Biochemist: A lone tyrosine stands out among the arginines of a mostly helical site on our target, a YdcH family protein from Brevundimonas sp. The binder is a 67-residue minibinder with two helices.

Target sequence: NHRNVIPHGRHPGAQSTGPLDKEAQAMTIEARIRELGNRHRNLDTAIQKETTHPATDPLYLKSLKLRKLRLKEQIAGLERQSG

Starting binder: SLEELARPIRQDIRDLREELSELERIAAGGKPSEGIQRSIRELKSQLASAQAQLATVEREIRRQQAQ

Modelled complex:
């Protein structure tokens, strides 16, 4: 995040690409696991709220549960990829 | 490699498209509830974000290949 730090022009930026590729890959996979985890948590909250409503929509609730299951599978796949 | 960075984003896009298609099919079958409509909006937003992320990664891949 370089907008608050004056980047030193182009000199140091060009030299960082080699070992940074592995670091960037690990950071991206970790960042995606975090993002998918946030989505999973948000779906948990929505499921709990819908389950407690007196006029629950069964199609909406089913859709939330299926999306949550797919997120769990995506996270598991990323964790295997990051090993 | 940047290709390894793009792969999970492409997978996310595929899953988001499938989820959106399922909900749009439910909506086409009748008047969708507010929850279904909200889910469609959320998935479209997540899809647009993932597509923008992929475009950034793919641009960098092409920039490095042109070197």

Structural biologist: All the structures and binding effects we discuss are computed, and none is measured.

Biochemist: The first round tries D15S+L16E, in the binder's first helix. What happens?

Structural biologist: Predicted binding is greatly reduced. Binder D15 rests against target Q74 and hydrogen-bonds to it, whereas serine only brushes target R70. Position 16 grazes target R39 either way. Binder D12 picks up the bond to Q74, but packing is lost elsewhere. The starting sequence remains the working design.

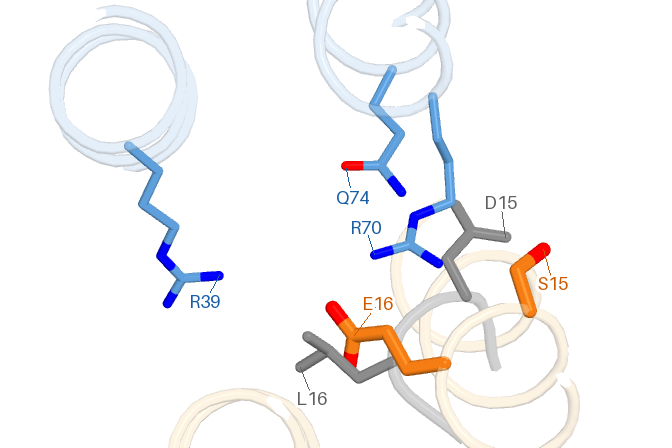
D15S+L16E, with old side chains in gray, new ones in orange, and target R39, R70 and Q74 in blue. These views use one predicted model apiece and draw its polar contacts as dashes; the text counts only contacts that most of the models share.

Biochemist: What about L5W+L43Q, one edit in each helix?

Structural biologist: The modelled interaction gets much weaker. Binder L5 lies against target A24, Q25 and T28, and the bulkier tryptophan keeps only T28. Glutamine at 43 gives up the leucine's packing on target R67. The binder also shifts, and its S33 parts from target D57.

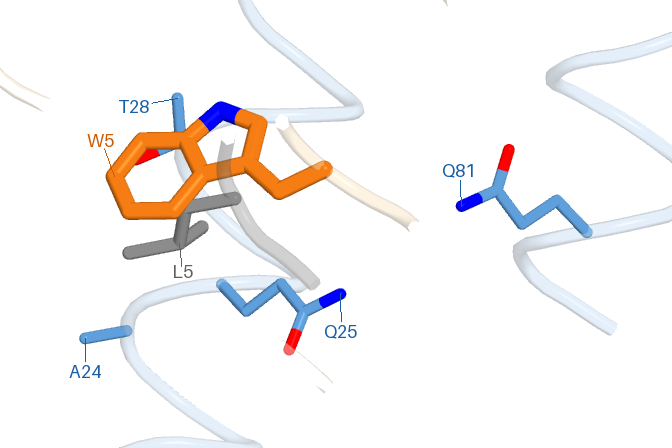
L5W beside target A24, Q25, T28 and Q81.

Biochemist: And E4R+L16M, both in the first helix?

Structural biologist: That pair is predicted to destabilize the complex considerably. Binder E4 hardly reaches target Q25 and Q81, while R4 hydrogen-bonds to Q81 through its backbone. Methionine, like leucine, only skims target R39. The cost may lie farther away, where binder E42 loses its salt bridge to target R67 and binder S33 its packing on target D57.

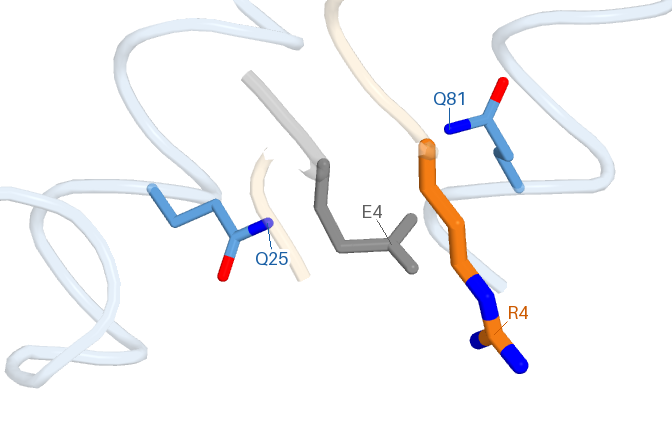
E4R with target Q25 and Q81.

Biochemist: How does E18R+L43F fare?

Structural biologist: Predicted binding is sharply reduced, and the binder cannot be placed with confidence. In the working design, E18 sits at the edge of target R70 and L43 leans on target R67. Charge repulsion at 18 or crowding by the ring at 43 is plausible, but there are no reliable new contacts to check.

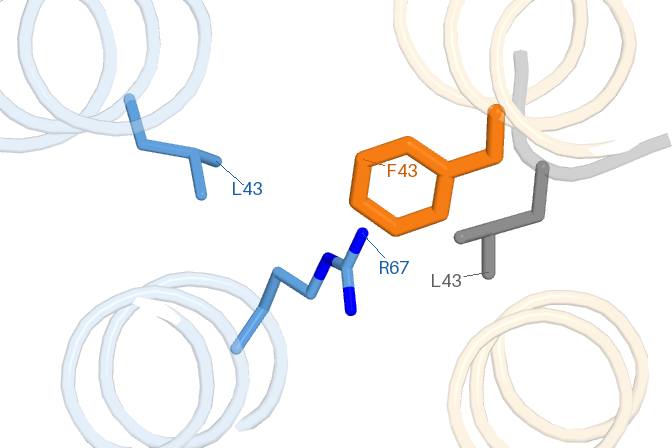
Binder edit L43F near the target's own L43 and R67.

Biochemist: E19R+E42R reverses a charge on each helix. What follows?

Structural biologist: A far weaker modelled interaction, with no trustworthy pose. Binder E19 lies against target R67 and R70, and binder E42 forms a salt bridge with R67. The edits would set arginines opposite arginines, so repulsion is a likely cause, though I cannot divide the blame between them.

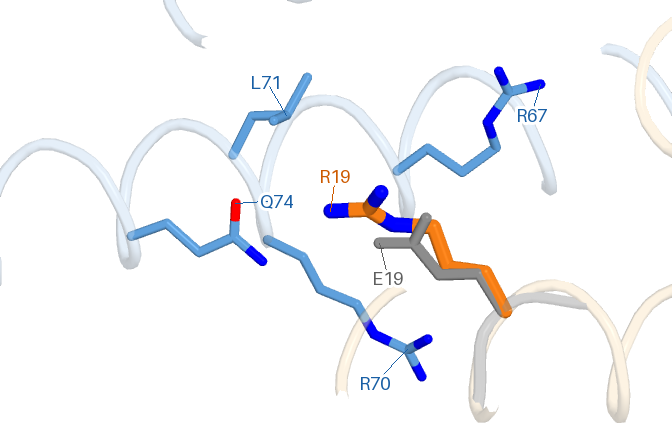
E19R laid onto the earlier design's pose, with target R67, R70, L71 and Q74.

Biochemist: What does E4K+I36M do?

Structural biologist: Predicted binding is improved, and this becomes the working design. Where glutamate had little contact, K4 packs against target Q81 and bonds to it through the backbone. In the second helix, M36 meets the tyrosine, target Y60, as isoleucine did. Around it, binder L23 gains packing on Y60, and binder G35 and S39 gain hydrogen bonds to it. Binder S33 lets go of target D57, and binder E19 stops packing on target R70. Flexible methionine may help the helices settle around the ring, but neither edit is tested alone.

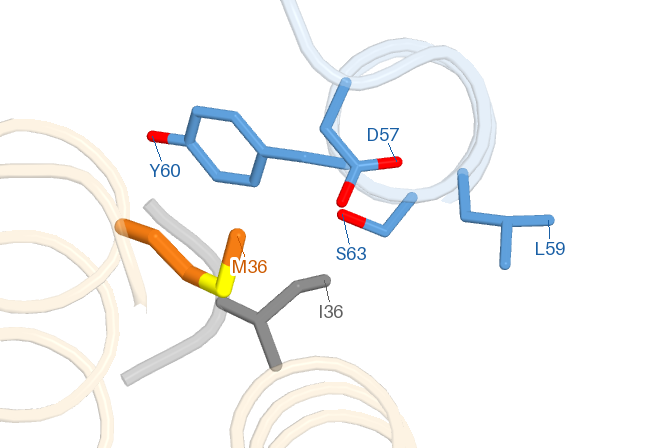
I36M among target D57, L59, Y60 and S63.

Biochemist: G29R+G35A replaces a glycine in each helix. With what result?

Structural biologist: The modelled interaction gets stronger, so both edits join the working design. Position 29 goes from no steady contact to a light touch on target L59, and A35 keeps the backbone bond to target Y60. Binder E19 regains its packing on target R70, while binder S39 moves its hydrogen bond from target Y60 to R67. Both new residues favor helices more than glycine does, which might explain more than their own contacts do.

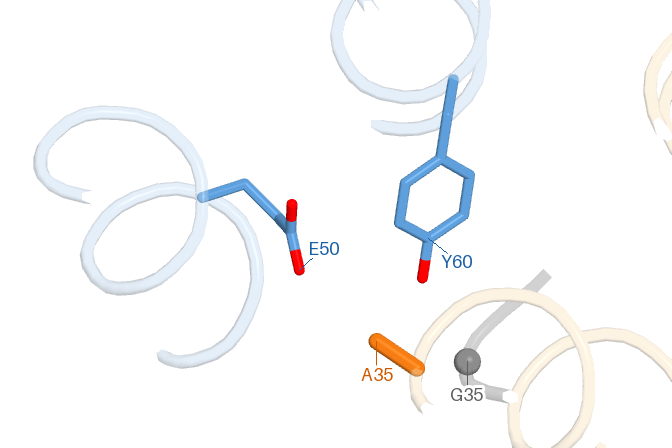
G35A with target E50 and Y60.

Biochemist: Next comes L5H+M36W, with a ring at each position.

Structural biologist: It is predicted to destabilize the complex severely. Binder L5 packs against target T28 and R32; histidine keeps T28 and bonds to the backbone of target M27, but loses R32. Tryptophan adds target D57 to the Y60 contact, yet binder L23 comes off Y60. Perhaps the lost leucine packing outweighs the gains, even a new salt bridge from binder E19 to target R67.

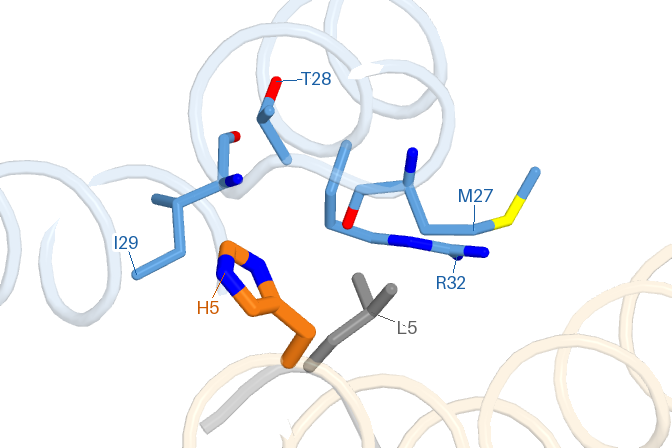
L5H alongside target M27, T28, I29 and R32.

Biochemist: And L16M+I26K, along the first helix?

Structural biologist: Predicted binding is much reduced, and the binder's position becomes uncertain. Its L16 only grazes target R39, but its I26 makes a hydrophobic contact with target L59, which a charged lysine may suit poorly. Still, L16M has now appeared in two unfavorable pairs, so it could contribute.

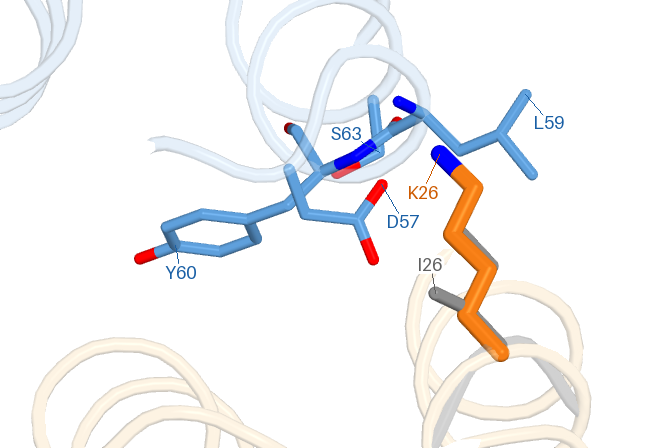
I26K superimposed on the earlier design's pose, with target D57, L59, Y60 and S63.

Biochemist: What of L43I+E60M, in the second helix?

Structural biologist: Predicted binding is essentially unchanged, and the edits are not kept. Isoleucine rests on target R67 as leucine does, suggesting that either aliphatic shape can serve. Binder position 60 has no lasting contact before or after.

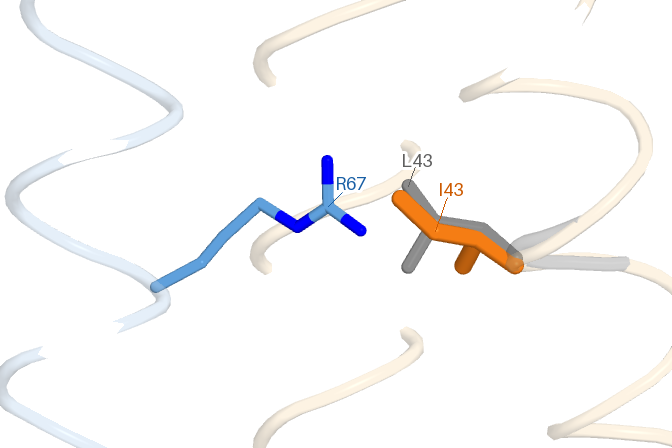
L43I next to target R67.

Biochemist: How does the round with L2F+E19G go?

Structural biologist: The modelled interaction gets far weaker, leaving no dependable pose. Binder L2 has no steady partner, but E19 packs against target R67 and R70 and forms a salt bridge with R70. Glycine removes that side chain and tends to loosen helices, so I suspect it more than the phenylalanine.

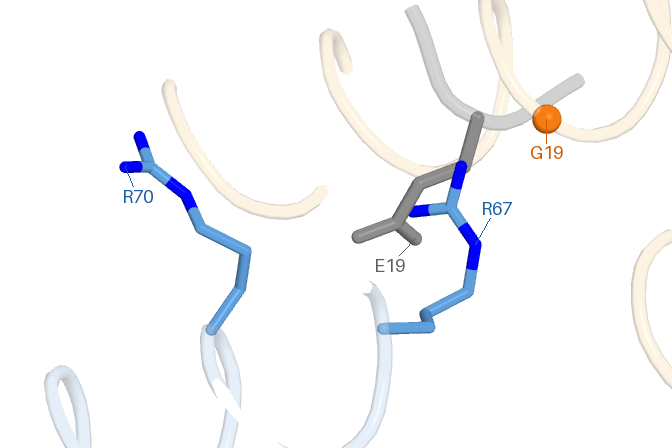
E19G with target R67 and R70.

Biochemist: What happens with K4T+Q46W?

Structural biologist: Predicted binding is reduced. Threonine retains the backbone bond to target Q81, and tryptophan, midway along the second helix, lies against target R39 as glutamine does. The contacts don't explain the decline.

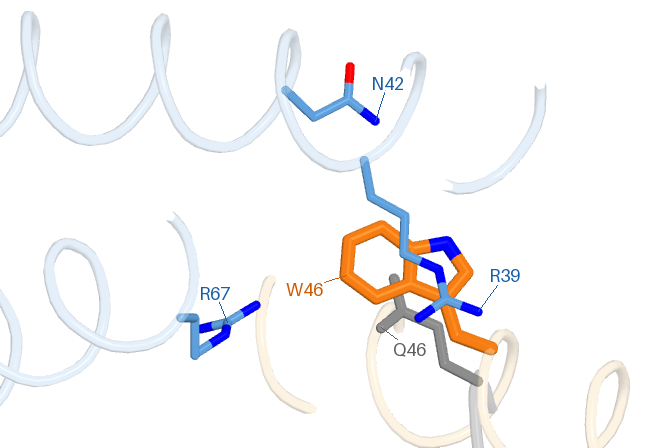
Q46W near target R39, N42 and R67.

Biochemist: Does I26L+Q64N make a difference?

Structural biologist: The modelled interaction stays about as strong, so the working design stands. Leucine preserves isoleucine's hydrophobic contact with target L59, and position 64, late in the second helix, engages nothing steadily in either form.

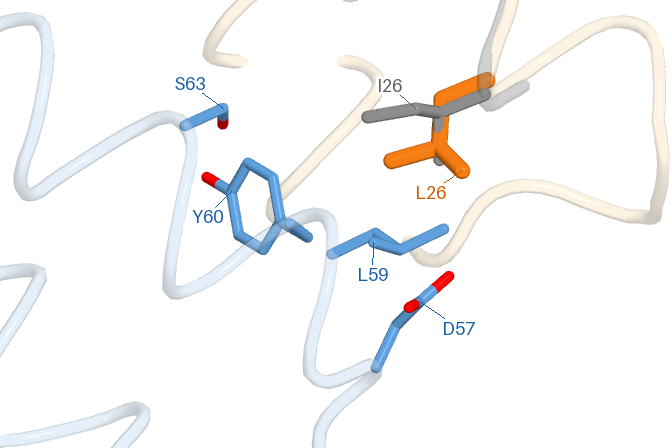
I26L with target D57, L59, Y60 and S63.

Biochemist: And K4S+Q67W, at opposite ends of the binder's chain?

Structural biologist: These leave predicted binding about level and are not carried forward. Position 67 finds no regular partner, though binder Q53 gains a hydrogen bond to target E35. Serine keeps the bond to target Q81, presumably because a bond made by the backbone needs no particular side chain.

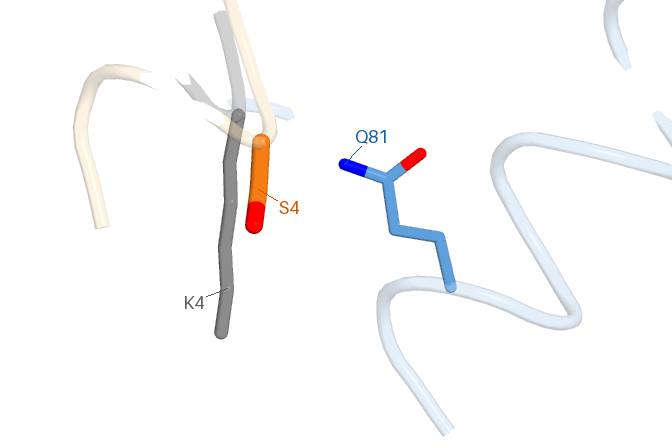
K4S beside target Q81.

Biochemist: D12Q+E19Y changes two acids in the first helix. What is predicted?

Structural biologist: A large destabilization of the complex, with no convincing placement of the binder. Its D12 forms salt bridges with target R32 and R39, and its E19 with target R70. Glutamine and tyrosine can hydrogen-bond but carry no charge, so the loss of those pairings is the likely cause.

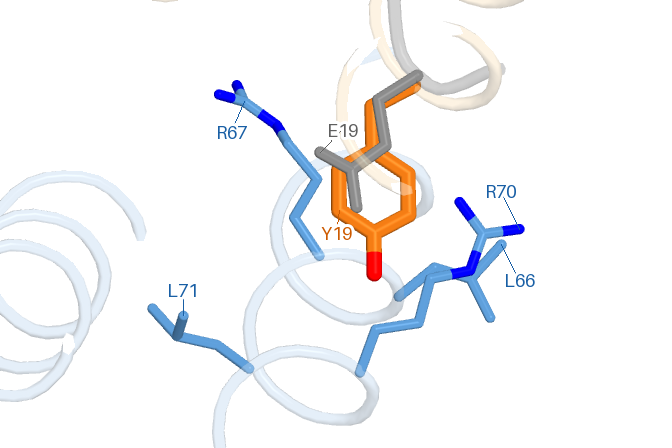
E19Y laid onto the earlier design's pose, with target L66, R67, R70 and L71.

Biochemist: How about R63K+Q67M, near the binder's C terminus?

Structural biologist: There is no real change in predicted binding, and the working design stays. Lysine just brushes target L20, where arginine had no steady contact, and position 67 remains unengaged.

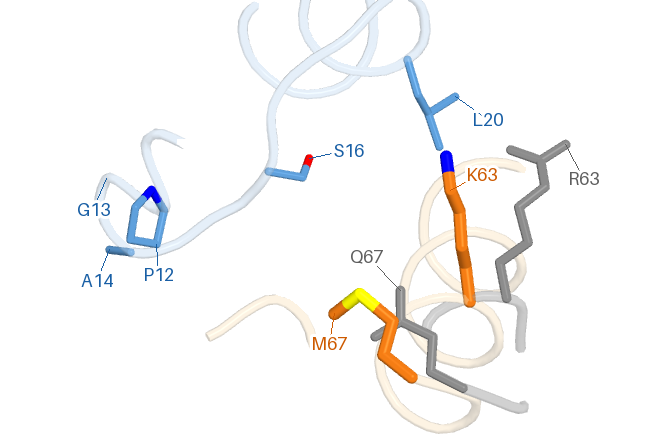
R63K+Q67M with target P12, G13, A14, S16 and L20.

Biochemist: What does L23V+Q64E give?

Structural biologist: A modelled interaction of similar strength, so neither edit is adopted. The smaller valine still reaches target Y60, and position 64 still lacks a partner. Binder I26 gains packing on Y60, and binder R29 pairs with target D57 and rests on target L59, without an evident net benefit.

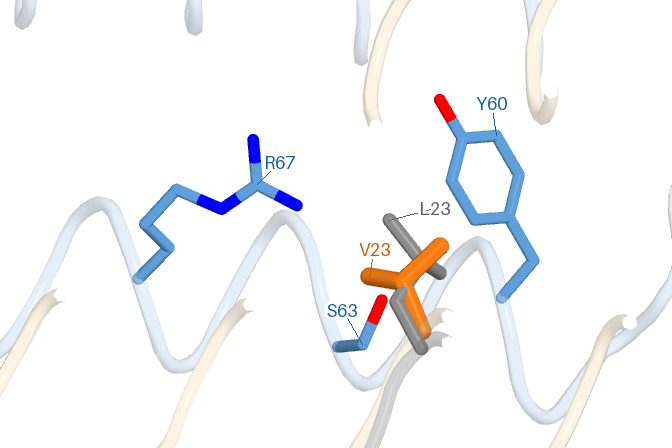
L23V near target Y60, S63 and R67.

Biochemist: Which design comes out best overall?

Structural biologist: The one carrying E4K+G29R+G35A+I36M. Its predicted binding is improved over the start, and its interface is modelled with confidence.

Final binder: SLEKLARPIRQDIRDLREELSELERIAARGKPSEAMQRSIRELKSQLASAQAQLATVEREIRRQQAQ

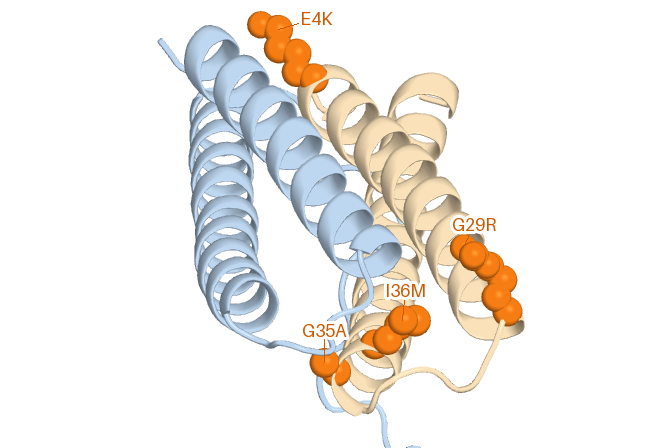
The whole final complex, with the target pale blue, the binder pale orange, and side chains that differ from the start as orange spheres.

Biochemist: So what does this target want from a binder?

Structural biologist: The predictions favor a row of acids on the first helix: binder D12 facing target R32 and R39, binder D15 bonding to target Q74, and binder E18 and E19 pairing with target R70. They also favor medium-sized nonpolar side chains, with binder L5 on target T28 and R32, isoleucine or leucine at binder 26 on target L59, and either of those at binder 43 on target R67. Target Y60 is enclosed by the binder's A35, M36 and S39 and by leucine or valine at 23. The binder's C-terminal end tolerates varied edits.

The predictions argue against neutralizing or reversing those acids, and against putting aromatic or polar side chains at the nonpolar positions. Because every round pairs two edits, each preference for a single position remains an inference.